# Substitutions in a minibinder against a Shewanella DUF2057 domain-containing protein

Target sequence: MRTTLFSKILVGASFIISTMTISMTTTAATLKGTETLNVVSINGQAIKTIKPVQLPEGKVLVEVRYQDLFSYRADDNGTWIKSEPLFFILDVATQSDYQISTPELASEADAKRFINNPRIQLSVDGTTPQLLALQNNRQLMAGLLLSHAAK

Starting minibinder: DDEEEDEDEPPNLDFSPRFMRRLARAIAVAEQVIASGDVNDEGVDRIFRAAGRRRALIIGVMPYLIAQ

Co-folded model of the target and the binder:
């Protein structure tokens, strides 16, 4: 049991480290968000830029956050509407360019509706976007547990 | 620097020995939850508690499960 646990720790640590080092050298795929839909992390690795992010091939955990500023009048500082961190799993193909965006959200009411049931648009290589449901960390964890139990 | 800053700060994936030990423990709990079939709200809570409800640890468990 201890040996098995240590092996899993080493495998887990190697996975995280390898993911970070792989993203340094590959040009396999990219992911781009928008001004209001930011890519926060890839497989837990923080992203600090709005430029297209390099992705490793295979199943990738993408963390995003929606935020937008809604102003009522010219003299209004506005109201920030921000989502919690949201996640989806992307099955990354090599040499593909992924783009994500929200649907049109013109008002605070639209933004609040989006946050309550967040669905974004995912385009691969400029093709017609598909709708993609986002999950918070609790929903994602529950889904991952269920998928493993179904094996 | 504010490590407790809101969601504008990216997750801090820490490779310190303490972080890695907690991550391994949270992963072990996740595997126990899967094996026991307690794939429900209680099982999720067990994993989150093992991770100290720390965002960095919780998102560290997820890629491991995705890769399995």
């Amino acid at each position: 049991m201890r040996t098995t646990l240590f092996s899993k720790i080493l495998v887990g640590a190697s996975f995280i480290i390898s993911t970070m080092t792989i993203s340094m050298t590959t040009t396999a795929a990219t992911l781009k968000g928008t001004e209001t839909l930011n890519v926060v992390s890839i497989n837990g690795q923080a992203i600090k830029t709005i430029k297209p992010v390099q992705l490793p091939e295979g199943k990738v955990l993408v963390e995003v956050r929606y935020q937008d500023l809604f102003s009522y009048r010219a003299d209004d500082n506005g109201t920030w509407i921000k989502s919690e961190p949201l996640f989806f799993i992307l099955d990354v193909a090599t040499q593909s360019d992924y783009q994500i965006s929200t649907p049109e959200l013109a008002s605070e009411a639209d933004a609040k509706r989006f946050i309550n049931n967040p669905r974004i648009q995912l385009s691969v290589d400029g093709t017609t976007p598909q709708l993609l449901a986002l999950q918070n960390n609790r929903q994602l964890m529950a889904g991952l547990l269920l998928s493993h139990a179904a094996k | 620097d504010d490590e407790e800053e809101d969601e504008d700060e990216p997750p801090n994936l820490d490779f310190s020995p303490r972080f890695m030990r907690r991550l391994a423990r949270a992963i072990a709990v996740a595997e126990q939850v899967i094996a026991s079939g307690d794939v429900n709200d209680e099982g999720v809570d067990r994993i989150f508690r093992a991770a100290g409800r720390r965002r960095a640890l919780i998102i560290g468990v997820m890629p491991y499960l995705i890769a399995q």

All structures and binding effects described here are computed predictions, not measurements.

## P11I/A24M/M62N

In the starting binder, P11 touches target A46, A24 touches target I9, and M62 in helix 3 lies among target L61, N137, L140, M141 and L144. The mutant comes out far behind in the prediction and cannot be placed reliably on the target. A polar asparagine probably suits the mostly hydrophobic site at 62 poorly, though the other substitutions may contribute.

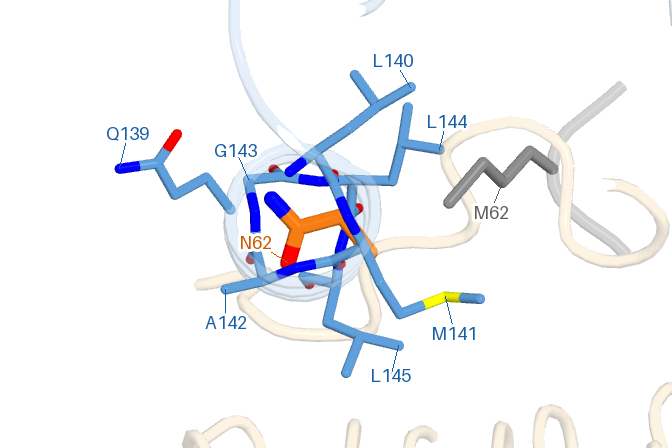
M62N, overlaid on the earlier design's pose near target L140, M141 and L144, with the old side chain gray, the new one orange and target residues blue. Only one of the repeated predictions is pictured each time, with dashes for its possible hydrogen bonds; the text follows the consensus of the predictions, so the two can differ.

## D6G/E7Y/I66T

Binder D6 has no lasting contact, E7 forms a salt bridge with target R65, and I66 in helix 3 rests against target K59, L61, I89 and L144. The predicted effect is strongly negative, and the binding position becomes uncertain. Removing a charge pair and putting a hydroxyl into a nonpolar site are both plausible causes.

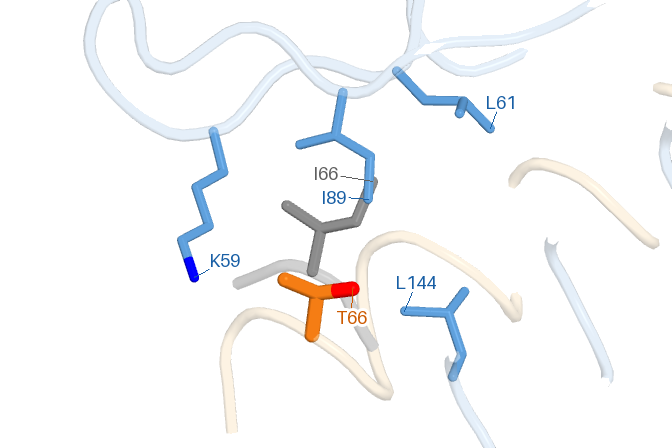
I66T with target K59, L61, I89 and L144.

## E31K/V44A

Binder E31 in helix 1 pairs with target K8, while V44 in helix 2 contacts target R138, M141 and A142. This mutant ranks worse than the starting design. K31 finds no partner, A44 only grazes target M141 and L145, and binder D41 loses its salt bridge to target R138. Charge reversal and thinner packing could each be responsible.

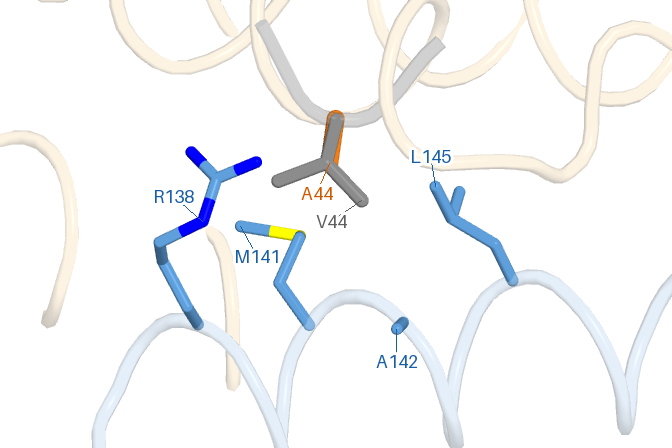
V44A with target R138, M141, A142 and L145.

## I66V/Q68A

Binder I66 contacts target K59, L61, I89 and L144, and the terminal Q68 touches target H148 and makes a backbone hydrogen bond to target K151. The pair is predicted to diminish binding. V66 no longer reaches target L61, A68 keeps only a faint contact with target H148, and binder V33 leaves target L145. The shorter side chains seem to underfill this end of the interface.

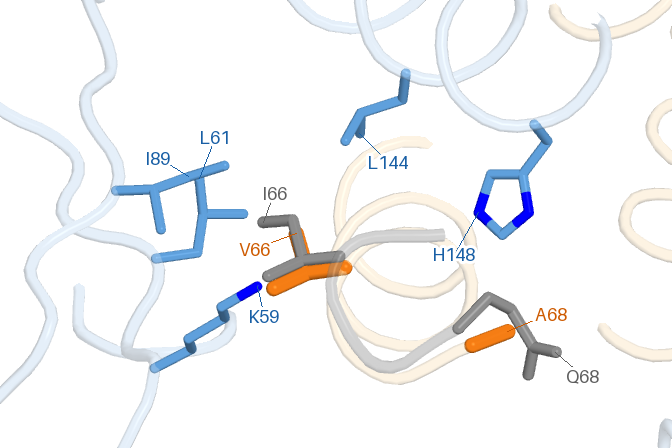
I66V/Q68A with target K59, L61, I89, L144 and H148.

## A30S/I59T

Binder A30 in helix 1 brushes target L145, and I59 in helix 3 sits against target G44 and F87. The mutant comes out ahead in the prediction and becomes the best design so far, so both substitutions are carried forward. S30 keeps the same light contact, while T59 lightly touches target S41, G44, L61, E63 and F87. Threonine may suit this partly polar patch, but the contacts do not clearly explain the gain.

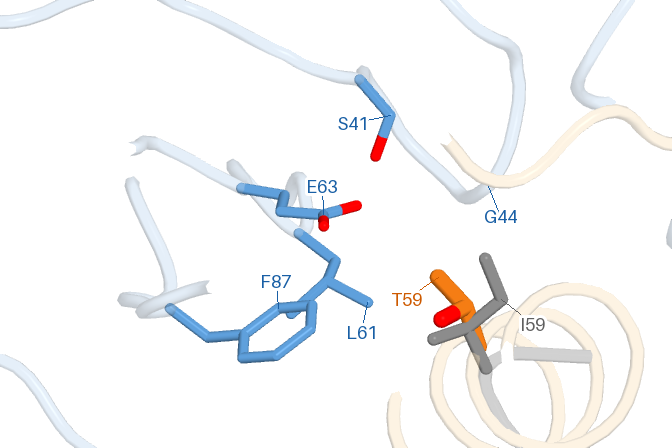
I59T with target S41, G44, L61, E63 and F87.

## E7Q/F48M

Binder E7 pairs with target R65, and F48 in helix 2 covers target N137, R138 and M141. Against the A30S/I59T design, the mutant ranks far worse. Neutral Q7 makes no persistent contact, and M48 loses target N137. A flexible methionine may be a poor replacement for the broad ring, although the salt bridge disappears at the same time.

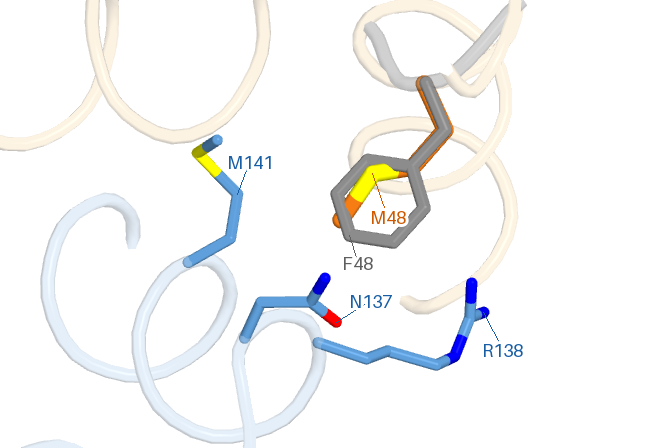
F48M with target N137, R138 and M141.

## E7R/V44A

Binder E7 supplies the negative charge opposite target R65, and V44 rests on target R138, M141 and A142. These substitutions are predicted to diminish binding sharply, and no dependable pose emerges. Arginine would face a like charge, while alanine at 44, present in a second unfavorable mutant, probably leaves a gap.

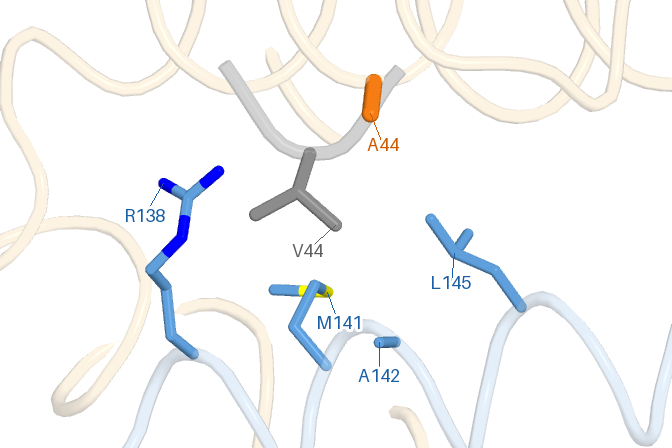
V44A, overlaid on the earlier design's pose, with target R138, M141, A142 and L145.

## E4D/M20L/Y64W

Binder E4 has no regular partner, M20 in helix 1 grazes target I16, and Y64 in helix 3 grazes target V11. The predicted effect is negative. D4 remains unengaged, L20 brushes target I9 and A13, and W64 settles against target F15. These contacts do not account for the decline.

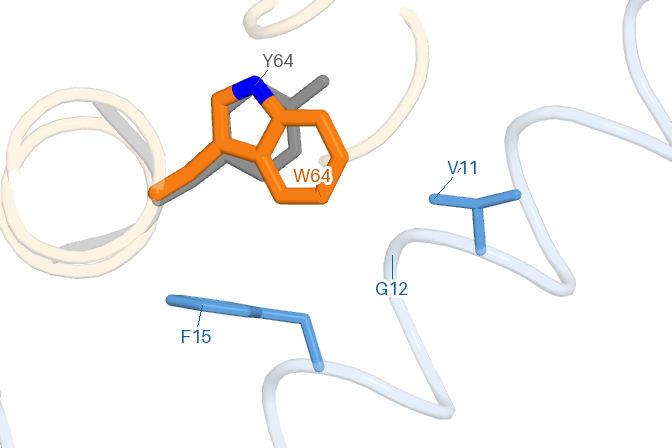
Y64W with target V11, G12 and F15.

## E9S/M62L/P63L

Binder E9 makes no lasting contact. In helix 3, M62 touches target L61, N137, L140, M141 and L144, and P63 touches target N43 and L61. The combination is predicted to boost binding, and all three substitutions are carried into the new best design so far.

S9 stays unengaged, L62 keeps the methionine's partners except target L144, and L63 keeps those of the proline. Binder P10 gains a contact with target V40. Leucine preserves the hydrophobic character at 62, unlike the earlier asparagine, and replacing proline may steady the helix, but no substitution can be credited alone.

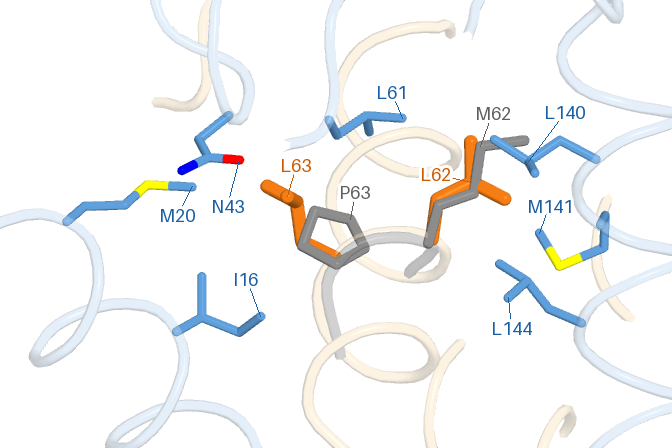
M62L/P63L with target N43, L61, L140, M141 and L144.

## N12V/V39A

Binder N12 hydrogen-bonds to the backbone of target A46, and V39, in the loop before helix 2, contacts target L145, L146 and A149. The prediction is essentially unchanged, so the best design so far stays. V12 gives up the hydrogen bond and skims target G44 and A46, while A39 retains target L145 and L146. Neither original side chain appears essential.

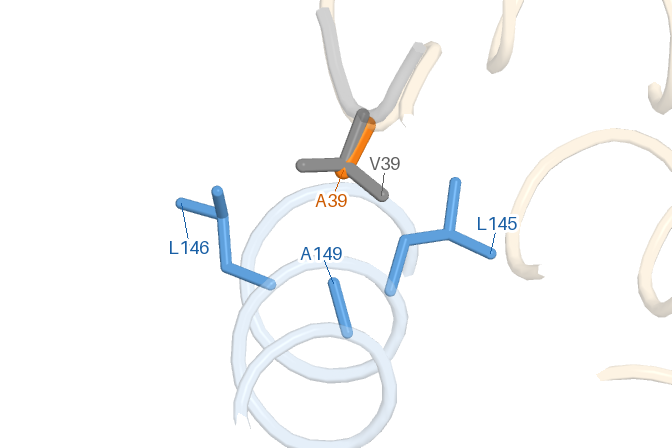
V39A with target L145, L146 and A149.

## F15V/V39I

Binder F15, in the N-terminal loop, lies against target I17 and M20, and V39 against target L145, L146 and A149. The mutant ranks about level with the best design so far. V15 loses contact with the target, while I39, like alanine, touches target L145 and L146. Position 39 seems to accept nonpolar side chains of different sizes.

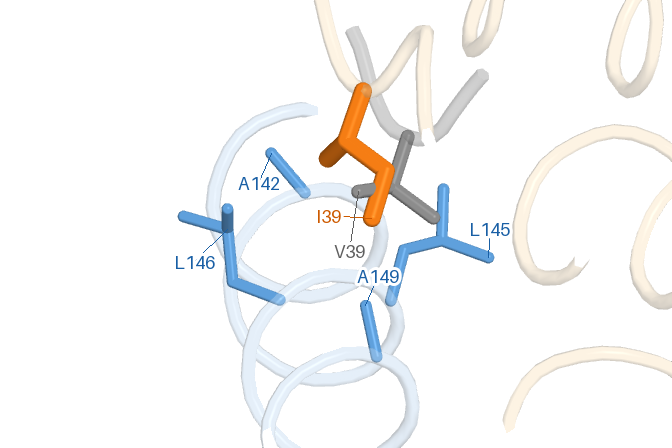
V39I with target A142, L145, L146 and A149.

## M20L/V39A/R55F

Binder M20 touches target A13, V39 touches target L145, L146 and A149, and R55 in helix 3 forms a salt bridge with target E63. This mutant falls far behind in the prediction, with no trustworthy placement. Since V39A was tolerated earlier, suspicion falls mainly on R55F, which leaves the target's carboxylate without its partner, though it is not tested alone.

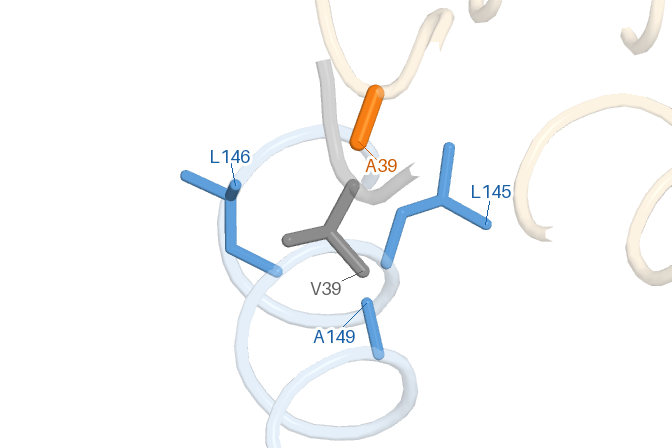
V39A with target L145, L146 and A149.

## E7L/L65V/I66F

In the best design so far, binder E7 only brushes target P85. L65 contacts target L144 and H148, with a backbone hydrogen bond to the latter, and I66 contacts target K59, L61, I89 and L144. The mutant ranks worse.

L7 meets target R65 and P85, and V65 keeps the hydrogen bond but loses its packing against target H148. F66 additionally reaches target V60, while binder L62 and L63 both lose target L61. The ring may displace its neighbors, which would fit a site matched to isoleucine in size and polarity.

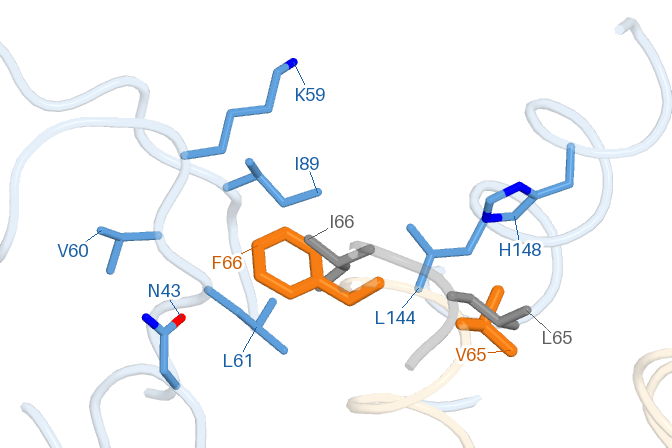
L65V/I66F with target K59, V60, L61, I89, L144 and H148.

## F15L/I34L

Binder F15 contacts target I17 and M20, and I34 in helix 1 contacts target L145 and H148. Predicted binding hardly moves. L15 retains only target M20, and L34 keeps both of the isoleucine's partners, suggesting that either isomer can serve there.

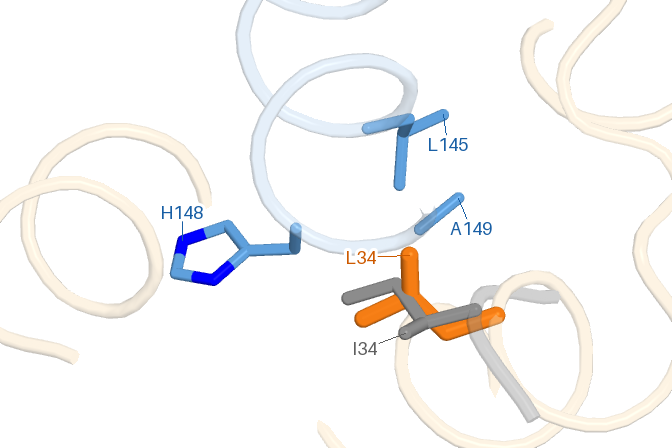
I34L with target L145, H148 and A149.

## P11R/L13H/S30H

Binder P11 touches target E63, and S30 grazes target L145. L13 rests against target M20 and G44, with a backbone-to-backbone hydrogen bond to the glycine. The predicted effect is negative. H30 leans on target L145, but R11 and H13 make no stable contact, and binder P10 loses target V40 and A46. The loop appears to lift away, perhaps for want of nonpolar side chains to hold it.

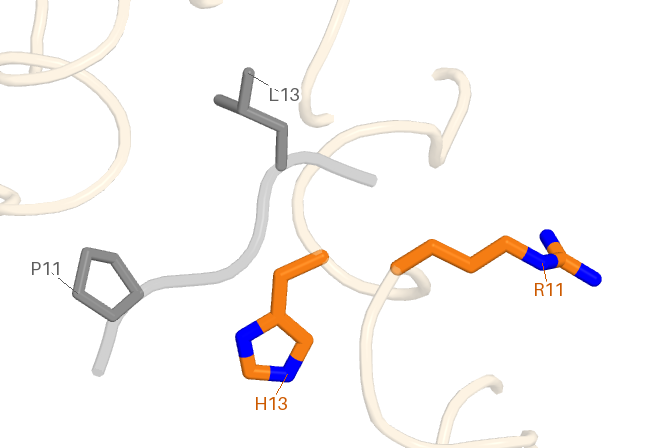
P11R/L13H, with the old binder overlaid on the new pose and no target residue near enough to be drawn.

## F15Y/A28R

Binder F15 sits against target I17 and M20, while A28 in helix 1 skims target L5. The mutant comes out roughly even in the prediction. Y15 keeps target M20, and R28 just reaches target I9. With valine and leucine also tolerated, position 15 appears to contribute little.

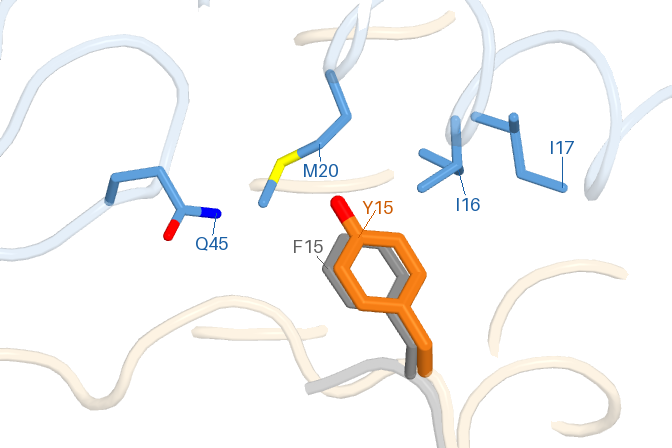
F15Y with target I16, I17, M20 and Q45.

## L13N/V33W

Binder L13 contacts target M20 and hydrogen-bonds through its backbone to target G44, and V33 in helix 1 touches target L145. The pair is predicted to diminish binding. W33 still meets target L145, but N13 disengages, binder P10 loses target V40 and A46, and binder D41 loses its salt bridge to target R138. As with histidine, a polar residue at 13 seems to release the loop, though the bulky tryptophan may also matter.

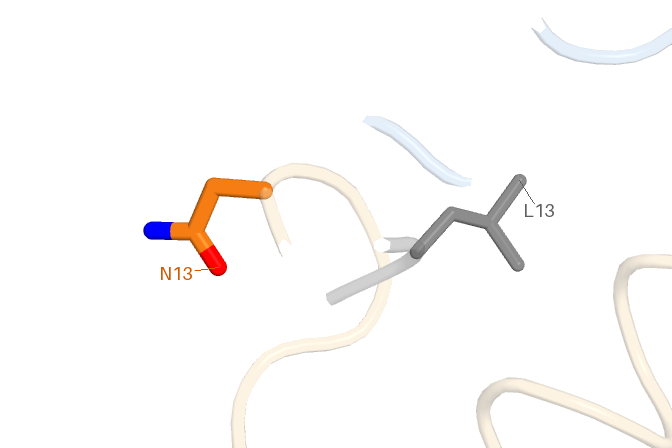
L13N, with the old binder overlaid on the new pose and no target residue within drawing range.

## N12Y/L13Y

Binder N12 hydrogen-bonds to the backbone of target A46, and L13 engages target M20 and G44. The ranking stays about the same. Y12 lies against target Q45, and Y13 still touches target M20 and G44, though without the backbone hydrogen bond. Tyrosine's large ring may supply the nonpolar surface that histidine and asparagine lack.

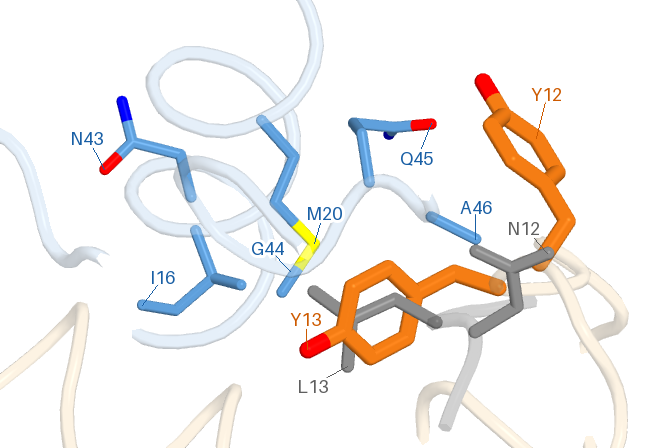
N12Y/L13Y with target M20, G44, Q45 and A46.

## M20L/A24S

In helix 1, binder M20 contacts target A13 and A24 contacts target I9. The predicted effect is negligible. L20 and S24 only brush target I16 and I9, respectively, so this patch seems to matter little. That tolerance also makes M20L an unlikely main cause of the earlier declines that included it.

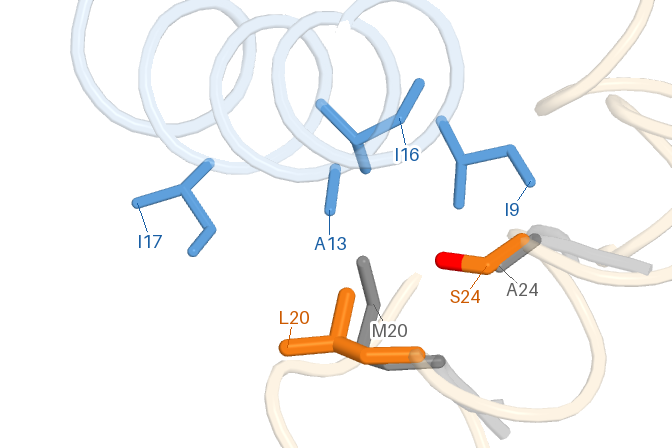
M20L/A24S with target I9, A13, I16 and I17.

## The final design and what the target favors

The best design overall carries E9S/A30S/I59T/M62L/P63L. It ranks far better than the starting binder, and its interface is predicted with confidence.

Final sequence: DDEEEDEDSPPNLDFSPRFMRRLARAIAVSEQVIASGDVNDEGVDRIFRAAGRRRALITGVLLYLIAQ

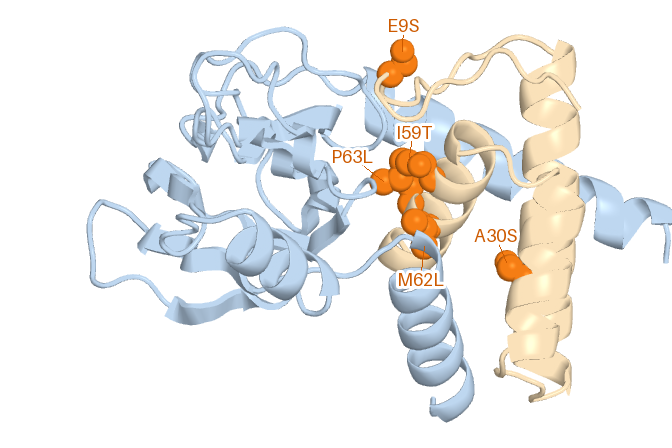
The final complex, with the target pale blue, the binder pale orange and side chains that differ from the start as orange spheres.

Because every mutant combines substitutions, preferences at single positions are inferences. The predictions favor a hydrophobic face against the target helix from N137 to A149 and the nearby strand residues L61 and I89. Binder V44, I47, F48, L62, L65 and I66 form its core. Valine at 44, phenylalanine at 48, leucine at 62, 63 and 65, and isoleucine at 66 appear in the favored design, with a small polar threonine at 59 alongside.

Around this core, the predictions favor complementary charges: binder D41 and D45 against target R138, binder R55 against target E63, and an acidic loop residue near target R65, which is D8 in the final design. Binder position 13 appears to need a sizable nonpolar surface, from leucine or tyrosine, to hold the loop against target M20 and G44.

Binder positions 12, 15, 20, 24, 28, 34 and 39 tolerate some variation without predicted gain. The predictions argue against shrinking the core side chains or making them polar, putting an aromatic ring at 66, placing histidine or asparagine at 13, and removing or reversing charges that pair with the target.